# Antibody Fv mutations at the surface of phage Cro

An arginine, set in a helix among methionines and a tyrosine, puts a positive charge beside a greasy patch on this target. The protein is the DNA-binding transcriptional regulator Cro from an uncultured Caudovirales phage, and the binder is an antibody Fv. All structures here are models, and their effects on binding are computed, not measured.

Target sequence: MQMEKSTAIRLAGSQTKLAAILGISQAAIAQWGEDVPMMRIYQLKSLKPKWFKNQEKKSLPPLTMAQ

Starting Fv: VH: QVQLVQSGAEVKKPGSSVKVSCKASGGTFSRLIIGWVRQAPGQGLEWVGSVIAIYNTANYARKFQGRVTITADKSSNIAYMELTSLRFEDTAVYYCARLMIYETSSGTLNLGTVFDVWGQGTTVTVSS VL: QSALTQPPSASGSPGQSVTISCTGTYNDVENIDYVSWYQQHAGKVPKLMIFEVSKRLSGVPDRFSGSKSGNTASLTVSGLQAEDEADYYCSSEDEVTSAAVFGGGTKLTVL

Co-folded model of the target and the binder:
Amino acid sequence: MQMEKSTAIRLAGSQTKLAAILGISQAAIAQWGEDVPMMRIYQLKSLKPKWFKNQEKKSLPPLTMAQ
Amino acid sequence: QVQLVQSGAEVKKPGSSVKVSCKASGGTFSRLIIGWVRQAPGQGLEWVGSVIAIYNTANYARKFQGRVTITADKSSNIAYMELTSLRFEDTAVYYCARLMIYETSSGTLNLGTVFDVWGQGTTVTVSS
Amino acid sequence: QSALTQPPSASGSPGQSVTISCTGTYNDVENIDYVSWYQQHAGKVPKLMIFEVSKRLSGVPDRFSGSKSGNTASLTVSGLQAEDEADYYCSSEDEVTSAAVFGGGTKLTVL
């Protein structure tokens, strides 16, 4: 499970837009290394499934909501 | 109605390893993210790491990087935490807990620090 | 490095209100907008009370409320009762590493 940071930024349109999609600061994204952290890849697979259409298709876990 | 049941207490010597199990029931294991949180006697809560069960992929606290391995076995519905090179300061109760994934008020998904179902804890004592 | 700072203790008399603070480090990437709160009675497992600053988990009494101002989240316990005597932990996420972060805990004493 790997995605380059530059790829995620390009798909989002900007670092600020990627931050908004993930609900984190663009400053946090600036501090990542070359790769998107694995938890953020999992988050993106749920939020933007079309970014991953050419990968092996696996079910994503459903959202578990507090009651 | 997910329930988490942990393996029993362990007494270990310094330099050895411990592997704690966390069996999930009452839900779909492959849909879980299982975190491990420890608490030394009289101390606070400390996150050790978490595993995404469907991918068997873990994230670890920097403090434990290189000494901890967290895995998920989908065939048995058991998550494991193995801690190696044990020290006296590793004496703690080790909890497994389900990470609650929720949609935030802004419409994104939070995968952060919300643990809504907890195992009963496993006491690990590191003693000469 | 991300950190959440809580006072080590708090106290109040039955019926009063007590507020427990949880402060992120300034200019840190820790996101106080996603703070959760846990209650832990002595010898018991932690119990999730509040998530996303102010959302109560089902079954949590509404005398437990959460809020934030600036880089500080607060848990307020109104109508204090003897059973509220416990340790309280805030938690958030380090947005850079995706690590869960806990505050040091606050021991709430009911006088």
């Amino acid at each position: 499970m790997q995605m380059e940071k530059s790829t995620a930024i390009r798909l989002a349109g900007s670092q600020t837009k990627l931050a908004a999609i993930l609900g984190i600061s663009q400053a946090a994204i600036a501090q990542w290394g070359e790769d998107v952290p694995m938890m953020r890849i999992y988050q993106l697979k749920s939020l933007k499934p079309k970014w991953f259409k050419n990968q092996e298709k696996k079910s994503l876990p459903p959202l578990t909501m507090a009651q | 109605q997910v329930q988490l049941v942990q393996s029993g207490a362990e007494v270990k010597k310094p330099g050895s390893s411990v592997k704690v199990s966390c069996k999930a029931s009452g839900g779909t294991f492959s849909r879980l993210i299982i975190g491990w949180v420890r608490q030394a006697p009289g101390q606070g809560l400390e996150w050790v790491g978490s595993v995404i069960a469907i991918y068997n992929t873990a994230n670890y606290a920097r403090k434990f990087q290189g000494r901890v391995t967290i895995t998920a076995d989908k065939s048995s519905n058991i998550a494991y935490m193995e801690l190696t090179s044990l020290r006296f300061e590793d004496t703690a109760v080790y909890y497994c807990a389900r990470l609650m994934i929720y949609e935030t008020s802004s419409g994104t998904l939070n995968l952060g620090t919300v643990f809504d179902v907890w195992g009963q804890g496993t006491t690990v004592t590191v003693s000469s | 490095q991300s950190a959440l700072t809580q006072p080590p203790s708090a106290s109040g008399s039955p019926g009063q209100s007590v507020t427990i603070s949880c402060t992120g480090t300034y200019n840190d990437v820790e996101n106080i907008d996603y703070v959760s709160w846990y209650q832990q009675h002595a010898g018991k497992v932690p119990k999730l009370m509040i998530f996303e600053v102010s959302k109560r988990l089902s079954g949590v009494p509404d005398r437990f409320s959460g809020s934030k101002s600036g880089n500080t989240a607060s848990l307020t316990v109104s109508g204090l009762q003897a059973e509220d005597e416990a340790d309280y932990y805030c938690s958030s996420e380090d947005e850079v590493t995706s690590a869960a972060v806990f505050g040091g805990g606050t021991k709430l004493t009911v006088l």

Numbering runs sequentially along each chain. Binder residues are marked heavy or light, and all others belong to the target. Each mutant is built on and compared with the working design, the best so far.

## Light S98T

Annotation for light S98T: predicted to be affinity-enhancing. In CDR-L3, light Ser98 rests against Met39. Threonine keeps that contact and also reaches Arg40, while light Glu95 gains a backbone hydrogen bond to Arg40. The added methyl probably fills space beside these long side chains. The mutation joins the working design.

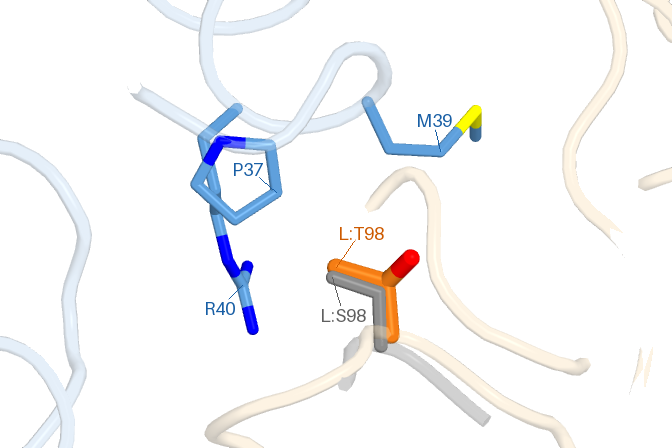
Light S98T near target Pro37, Met39 and Arg40, with the old side chain gray, the new one orange and target residues blue. Here and below, any dashes link polar atoms that lie close in one sampled model; the discussion ignores those that don't recur across predictions.

## Heavy Y55H and light F51W

Scoring heavy Y55H with light F51W suggests essentially unchanged binding. In CDR-H2, the smaller histidine keeps Tyr42 but loses Met1. Light Phe51, in the framework, grazes Ala66, whereas tryptophan makes no lasting contact. Gains and losses elsewhere may cancel, and neither mutation is kept.

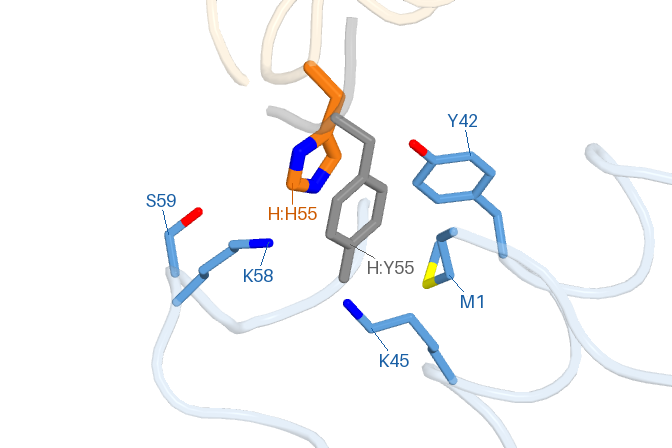
Heavy Y55H with target Met1, Tyr42, Lys45, Lys58 and Ser59.

## Light D94Y

Checked in silico, light D94Y looks like a major downgrade. Light Asp94 in CDR-L3 only brushes Arg40, yet the mutant cannot be placed reliably on the target. The contacts do not explain this, though aspartate may support the loop's shape or complement the nearby positive charge.

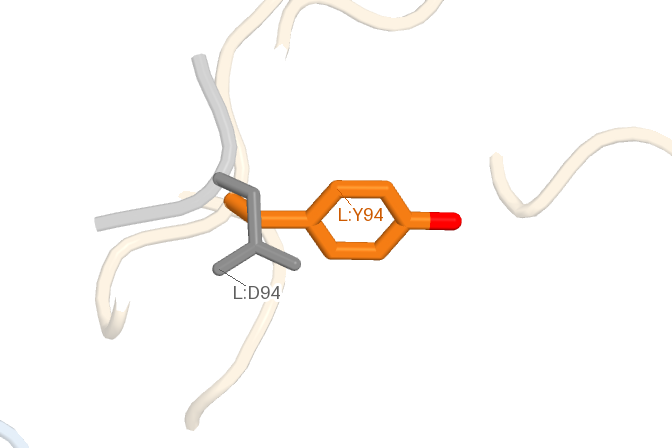
Light D94Y, with no target residue close enough to draw.

## Heavy L109P and light D28Y

Annotation for heavy L109P with light D28Y: predicted to be affinity-neutral. In CDR-H3, proline preserves the leucine's backbone hydrogen bond to Gln43 and its contact with Leu47, and adds Leu63. Light Asp28 in CDR-L1 skims Ser25 and Ala27, while tyrosine hydrogen-bonds to Gln31. Heavy Thr108 loses its bond to the Ile21 backbone, perhaps offsetting these gains. The working design stands.

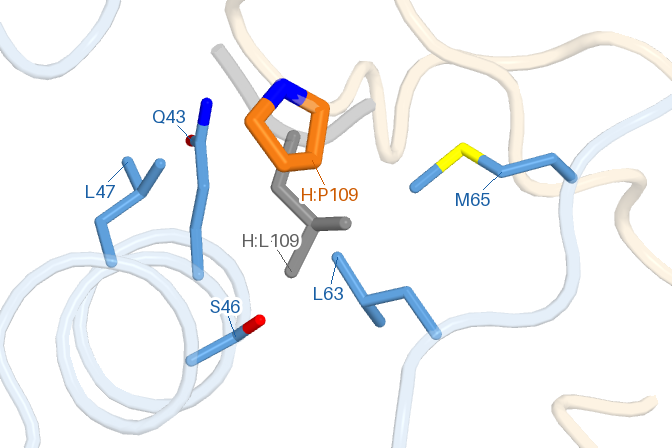
Heavy L109P with target Gln43, Ser46, Leu47, Leu63 and Met65.

## Light D28T and light E95G

Scoring light D28T with light E95G suggests much poorer binding. Light Glu95 in CDR-L3 lies against Ile24, hydrogen-bonds to Ser25's side chain and backbone, and bonds to Arg40 through its own backbone. Glycine leaves only glancing contacts, and light Thr28 makes no steady ones. The lost glutamate network is the likelier cause, though neither mutation is tested alone. Both are dropped.

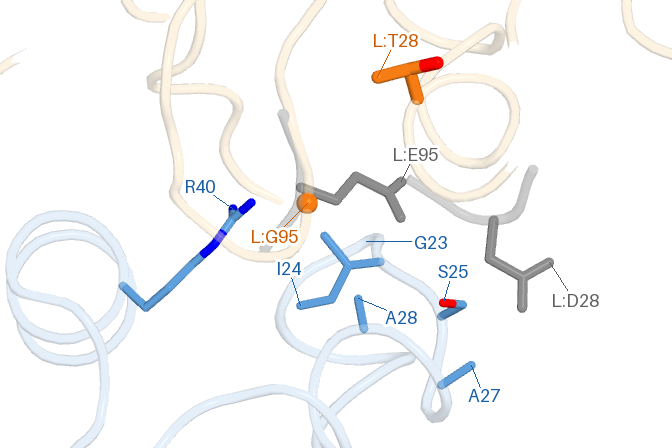
Light E95G and D28T with target Gly23, Ile24, Ser25, Ala27, Ala28 and Arg40.

## Light V96Y

Checked computationally, light V96Y looks like a severe downgrade. Light Val96 in CDR-L3 nestles against Ala28 and Gln31, with its backbone hydrogen-bonded to Trp32. The tyrosine mutant yields no trustworthy complex, plausibly because the ring is too large where the backbone approaches so closely.

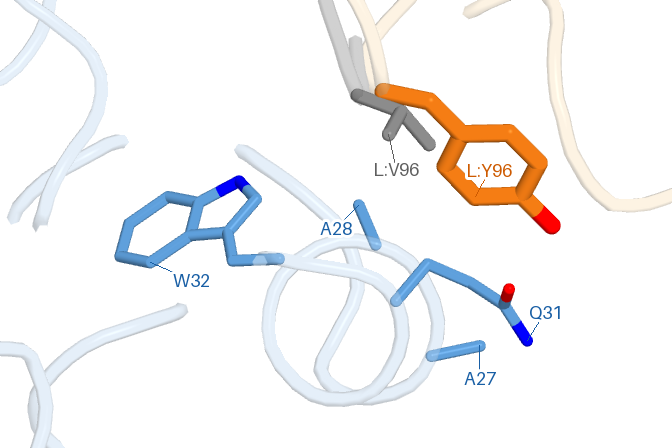
Light V96Y with target Ala27, Ala28, Gln31 and Trp32.

## Light T98A

Annotation for light T98A: predicted to be affinity-reducing. Alanine still touches Met39 but loses Arg40, despite small gains by the heavy chain elsewhere. Serine also falls short of Arg40, so threonine's branched bulk seems to be what suits this spot. Threonine stays.

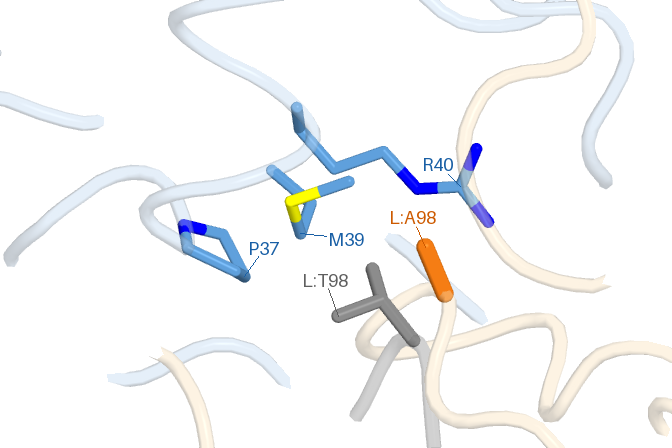
Light T98A with target Pro37, Met39 and Arg40.

## Light L57M and light E95Y

Scoring light L57M with light E95Y suggests poorer binding. Light position 57, in CDR-L2, stays clear of the target either way. Light Tyr95 retains Ile24 but none of the glutamate's hydrogen bonds, and light Val96 loses its bond to Trp32. Nonpolar contact apparently cannot replace this polar network, and the pair is discarded.

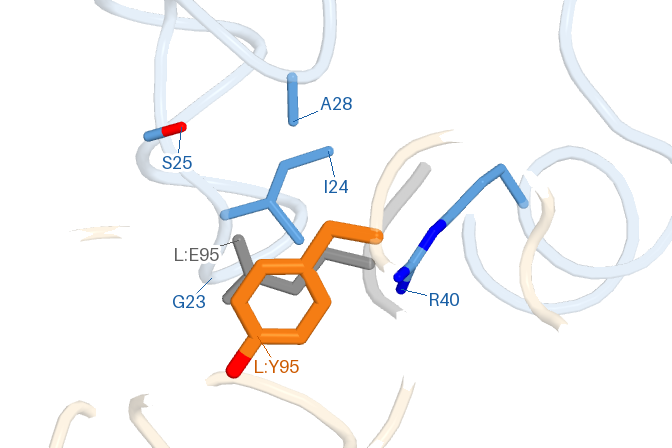
Light E95Y with target Gly23, Ile24, Ser25, Ala28 and Arg40.

## Light Y34W and light L57S

Checked in silico, light Y34W with light L57S looks like a wash. In CDR-L1, tryptophan lies more fully against Gly23 than tyrosine does here, while light Ser57 remains out of contact. Heavy Thr108 gains Leu22 and a hydrogen bond to Gln43, and light Asn31 bonds to the Gly23 backbone. These additions bring no clear predicted benefit, so neither mutation is retained.

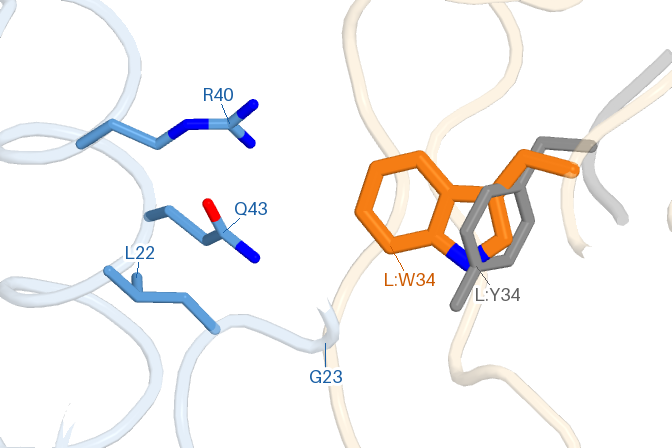
Light Y34W with target Leu22, Gly23, Arg40 and Gln43.

## Heavy L32I and heavy I52T

Annotation for heavy L32I with heavy I52T: predicted to be strongly affinity-reducing. Heavy position 32, in CDR-H1, has no stable contact before or after. Heavy Ile52 in CDR-H2 spans Met38, Met39 and Tyr42, but the smaller, polar threonine holds only Tyr42. Heavy Ile33 also loses Tyr42, and heavy Tyr55 loses Met1. New hydrogen bonds elsewhere seem unable to repay the lost hydrophobic packing, and the pair is dropped.

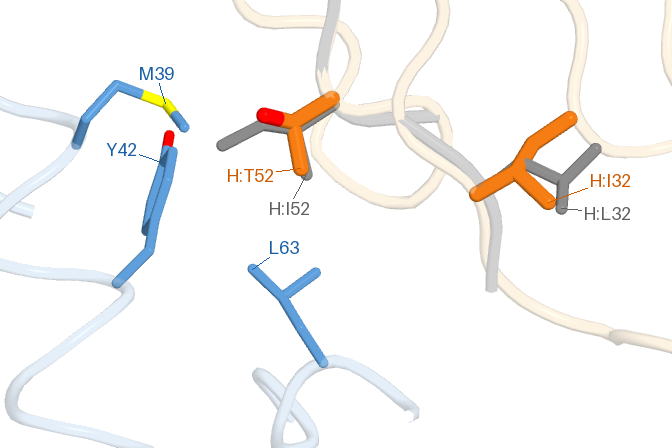
Heavy I52T and L32I, with the old binder laid onto the new pose, near target Met39, Tyr42 and Leu63.

## Light L57F

Scoring light L57F suggests about the same binding. Neither leucine nor phenylalanine engages the target, which fits a position outside the interface. Light Asn31 again gains a bond to the Gly23 backbone, to no evident effect. Leucine stays.

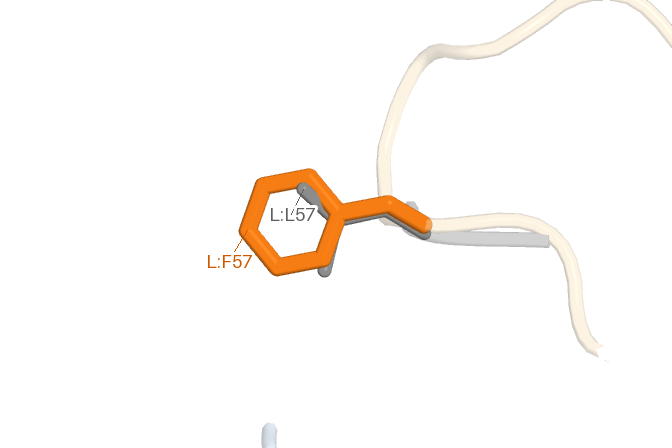
Light L57F, with the old binder laid onto the new pose and no target residue near enough to draw.

## Heavy A58L and heavy L99G

Checked computationally, heavy A58L with heavy L99G looks like a large downgrade. Heavy Ala58 in CDR-H2 just meets Met38, and heavy Leu99 in CDR-H3 just meets Met39. The mutant's placement is too uncertain to read contacts from. Added bulk might crowd CDR-H2, or glycine might loosen CDR-H3. Neither is kept.

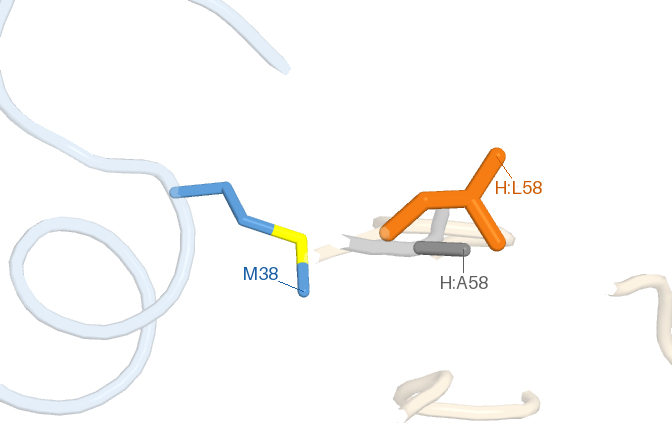
Heavy A58L near target Met38, with the mutant laid onto the earlier design's pose.

## Heavy E103Y and heavy L111V

Annotation for heavy E103Y with heavy L111V: predicted to be affinity-enhancing. Both sit in CDR-H3. Heavy Val111 keeps the leucine's contacts with Tyr42 and Gln43 and adds Met39. Heavy Glu103 grazes Met65, whereas tyrosine grazes Leu47 and Thr64, and heavy Thr108 picks up Leu22. A compact valine may seat the loop better, and tyrosine may suit the largely nonpolar surroundings, but their shares cannot be separated. Both enter the working design.

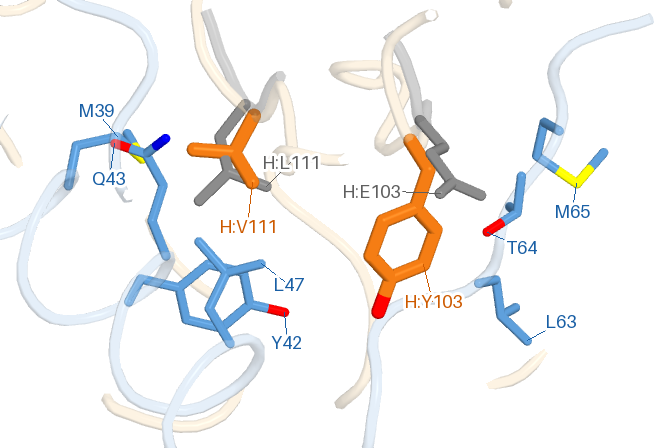
Heavy L111V and E103Y with target Met39, Tyr42, Gln43, Leu47, Leu63, Thr64 and Met65.

## Light L57I and light D94I

Scoring light L57I with light D94I suggests weaker binding. Light Ile57 is away from the target, and light Ile94 brushes Arg40 as aspartate does, so contacts offer no explanation. The earlier single mutants point toward light position 94, where both tyrosine and isoleucine remove a small acidic side chain. The pair is set aside.

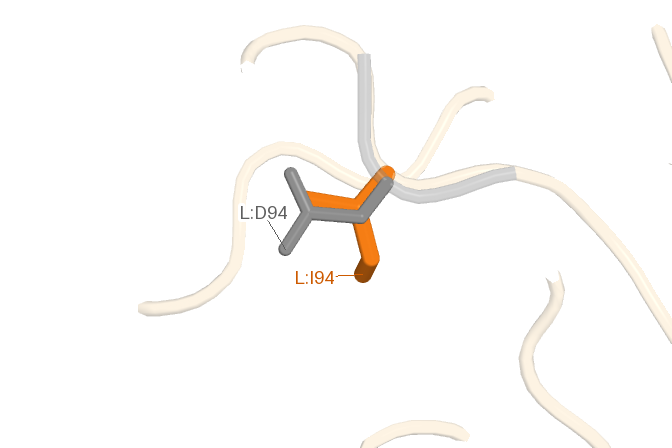
Light D94I, with no target residue within drawing range.

## Heavy I33F and light V96E

Checked in silico, heavy I33F with light V96E looks like a steep downgrade. Heavy Ile33 in CDR-H1 sits against Met39 and Tyr42, and light Val96 against Ala28 and Gln31. No dependable binding mode emerges for the mutant. Phenylalanine could overfill the first site, or glutamate could bring an unpaired charge to the second. Neither is carried forward.

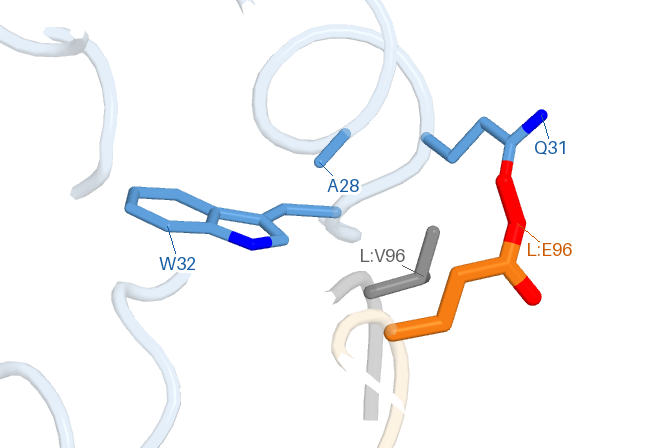
Light V96E with target Ala28, Gln31 and Trp32.

## Heavy I33V and light Y34R

Annotation for heavy I33V with light Y34R: predicted to be affinity-enhancing. Heavy Val33 keeps Tyr42 but gives up Met39. Light Arg34 preserves the hydrogen bond that tyrosine makes to the Gly23 backbone in the working design, although it brings a like charge near Arg40. Heavy Thr108 gains a bond to Gln43, while heavy Tyr55 loses one to Lys45. These mixed changes do not clearly explain the gain or say which mutation supplies it. Both are kept.

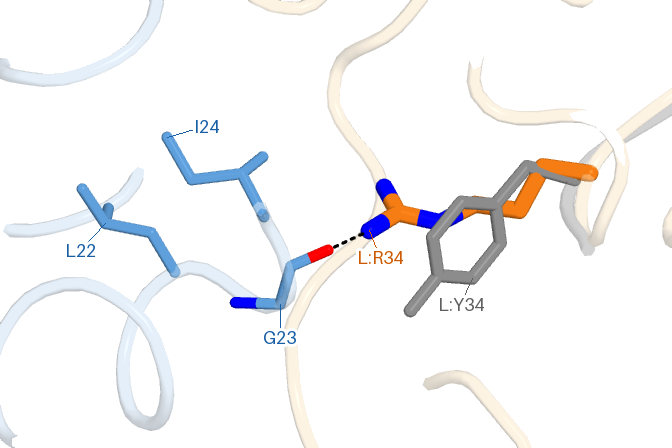
Light Y34R with target Leu22, Gly23 and Ile24.

## The resulting design

The best design combines heavy I33V, E103Y and L111V with light Y34R and S98T. It is predicted to bind far better than the starting Fv, with a confidently modelled interface.

Final Fv: VH: QVQLVQSGAEVKKPGSSVKVSCKASGGTFSRLVIGWVRQAPGQGLEWVGSVIAIYNTANYARKFQGRVTITADKSSNIAYMELTSLRFEDTAVYYCARLMIYYTSSGTLNVGTVFDVWGQGTTVTVSS VL: QSALTQPPSASGSPGQSVTISCTGTYNDVENIDRVSWYQQHAGKVPKLMIFEVSKRLSGVPDRFSGSKSGNTASLTVSGLQAEDEADYYCSSEDEVTTAAVFGGGTKLTVL

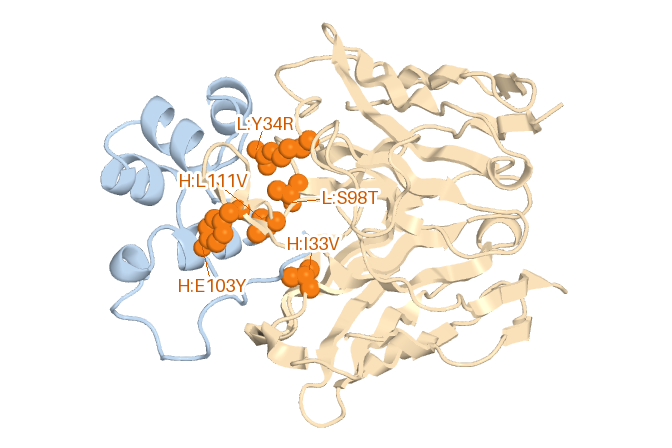
The whole final complex, with the target pale blue, the binder pale orange and side chains that differ from the start as orange spheres.

## What this target wants

The predictions favor modest-sized hydrophobic side chains over Met38, Met39 and Tyr42: isoleucine at heavy 52 and valine at heavy 33 and 111, though each valine arrives with a partner mutation. Heavy Tyr55 covers the edge of this patch. Heavy Thr108 and Leu109 add hydrogen bonds to Gln43 and packing against Leu22 and Leu47.

Around Arg40, the models favor an acidic CDR-L3. Light Glu93 forms the salt bridge, light Glu95 bonds to Ser25 and Arg40, and light Asp94 appears to matter despite little contact. Compact, branched residues suit light 96 and 98, while light Arg34 reaches the Gly23 backbone.

The predictions argue against replacing light Asp94 or Glu95, enlarging light Val96 or shrinking light Thr98. Paired mutants also caution against a polar residue at heavy 52 or a ring at heavy 33. Light position 57, away from the target, seems to offer little.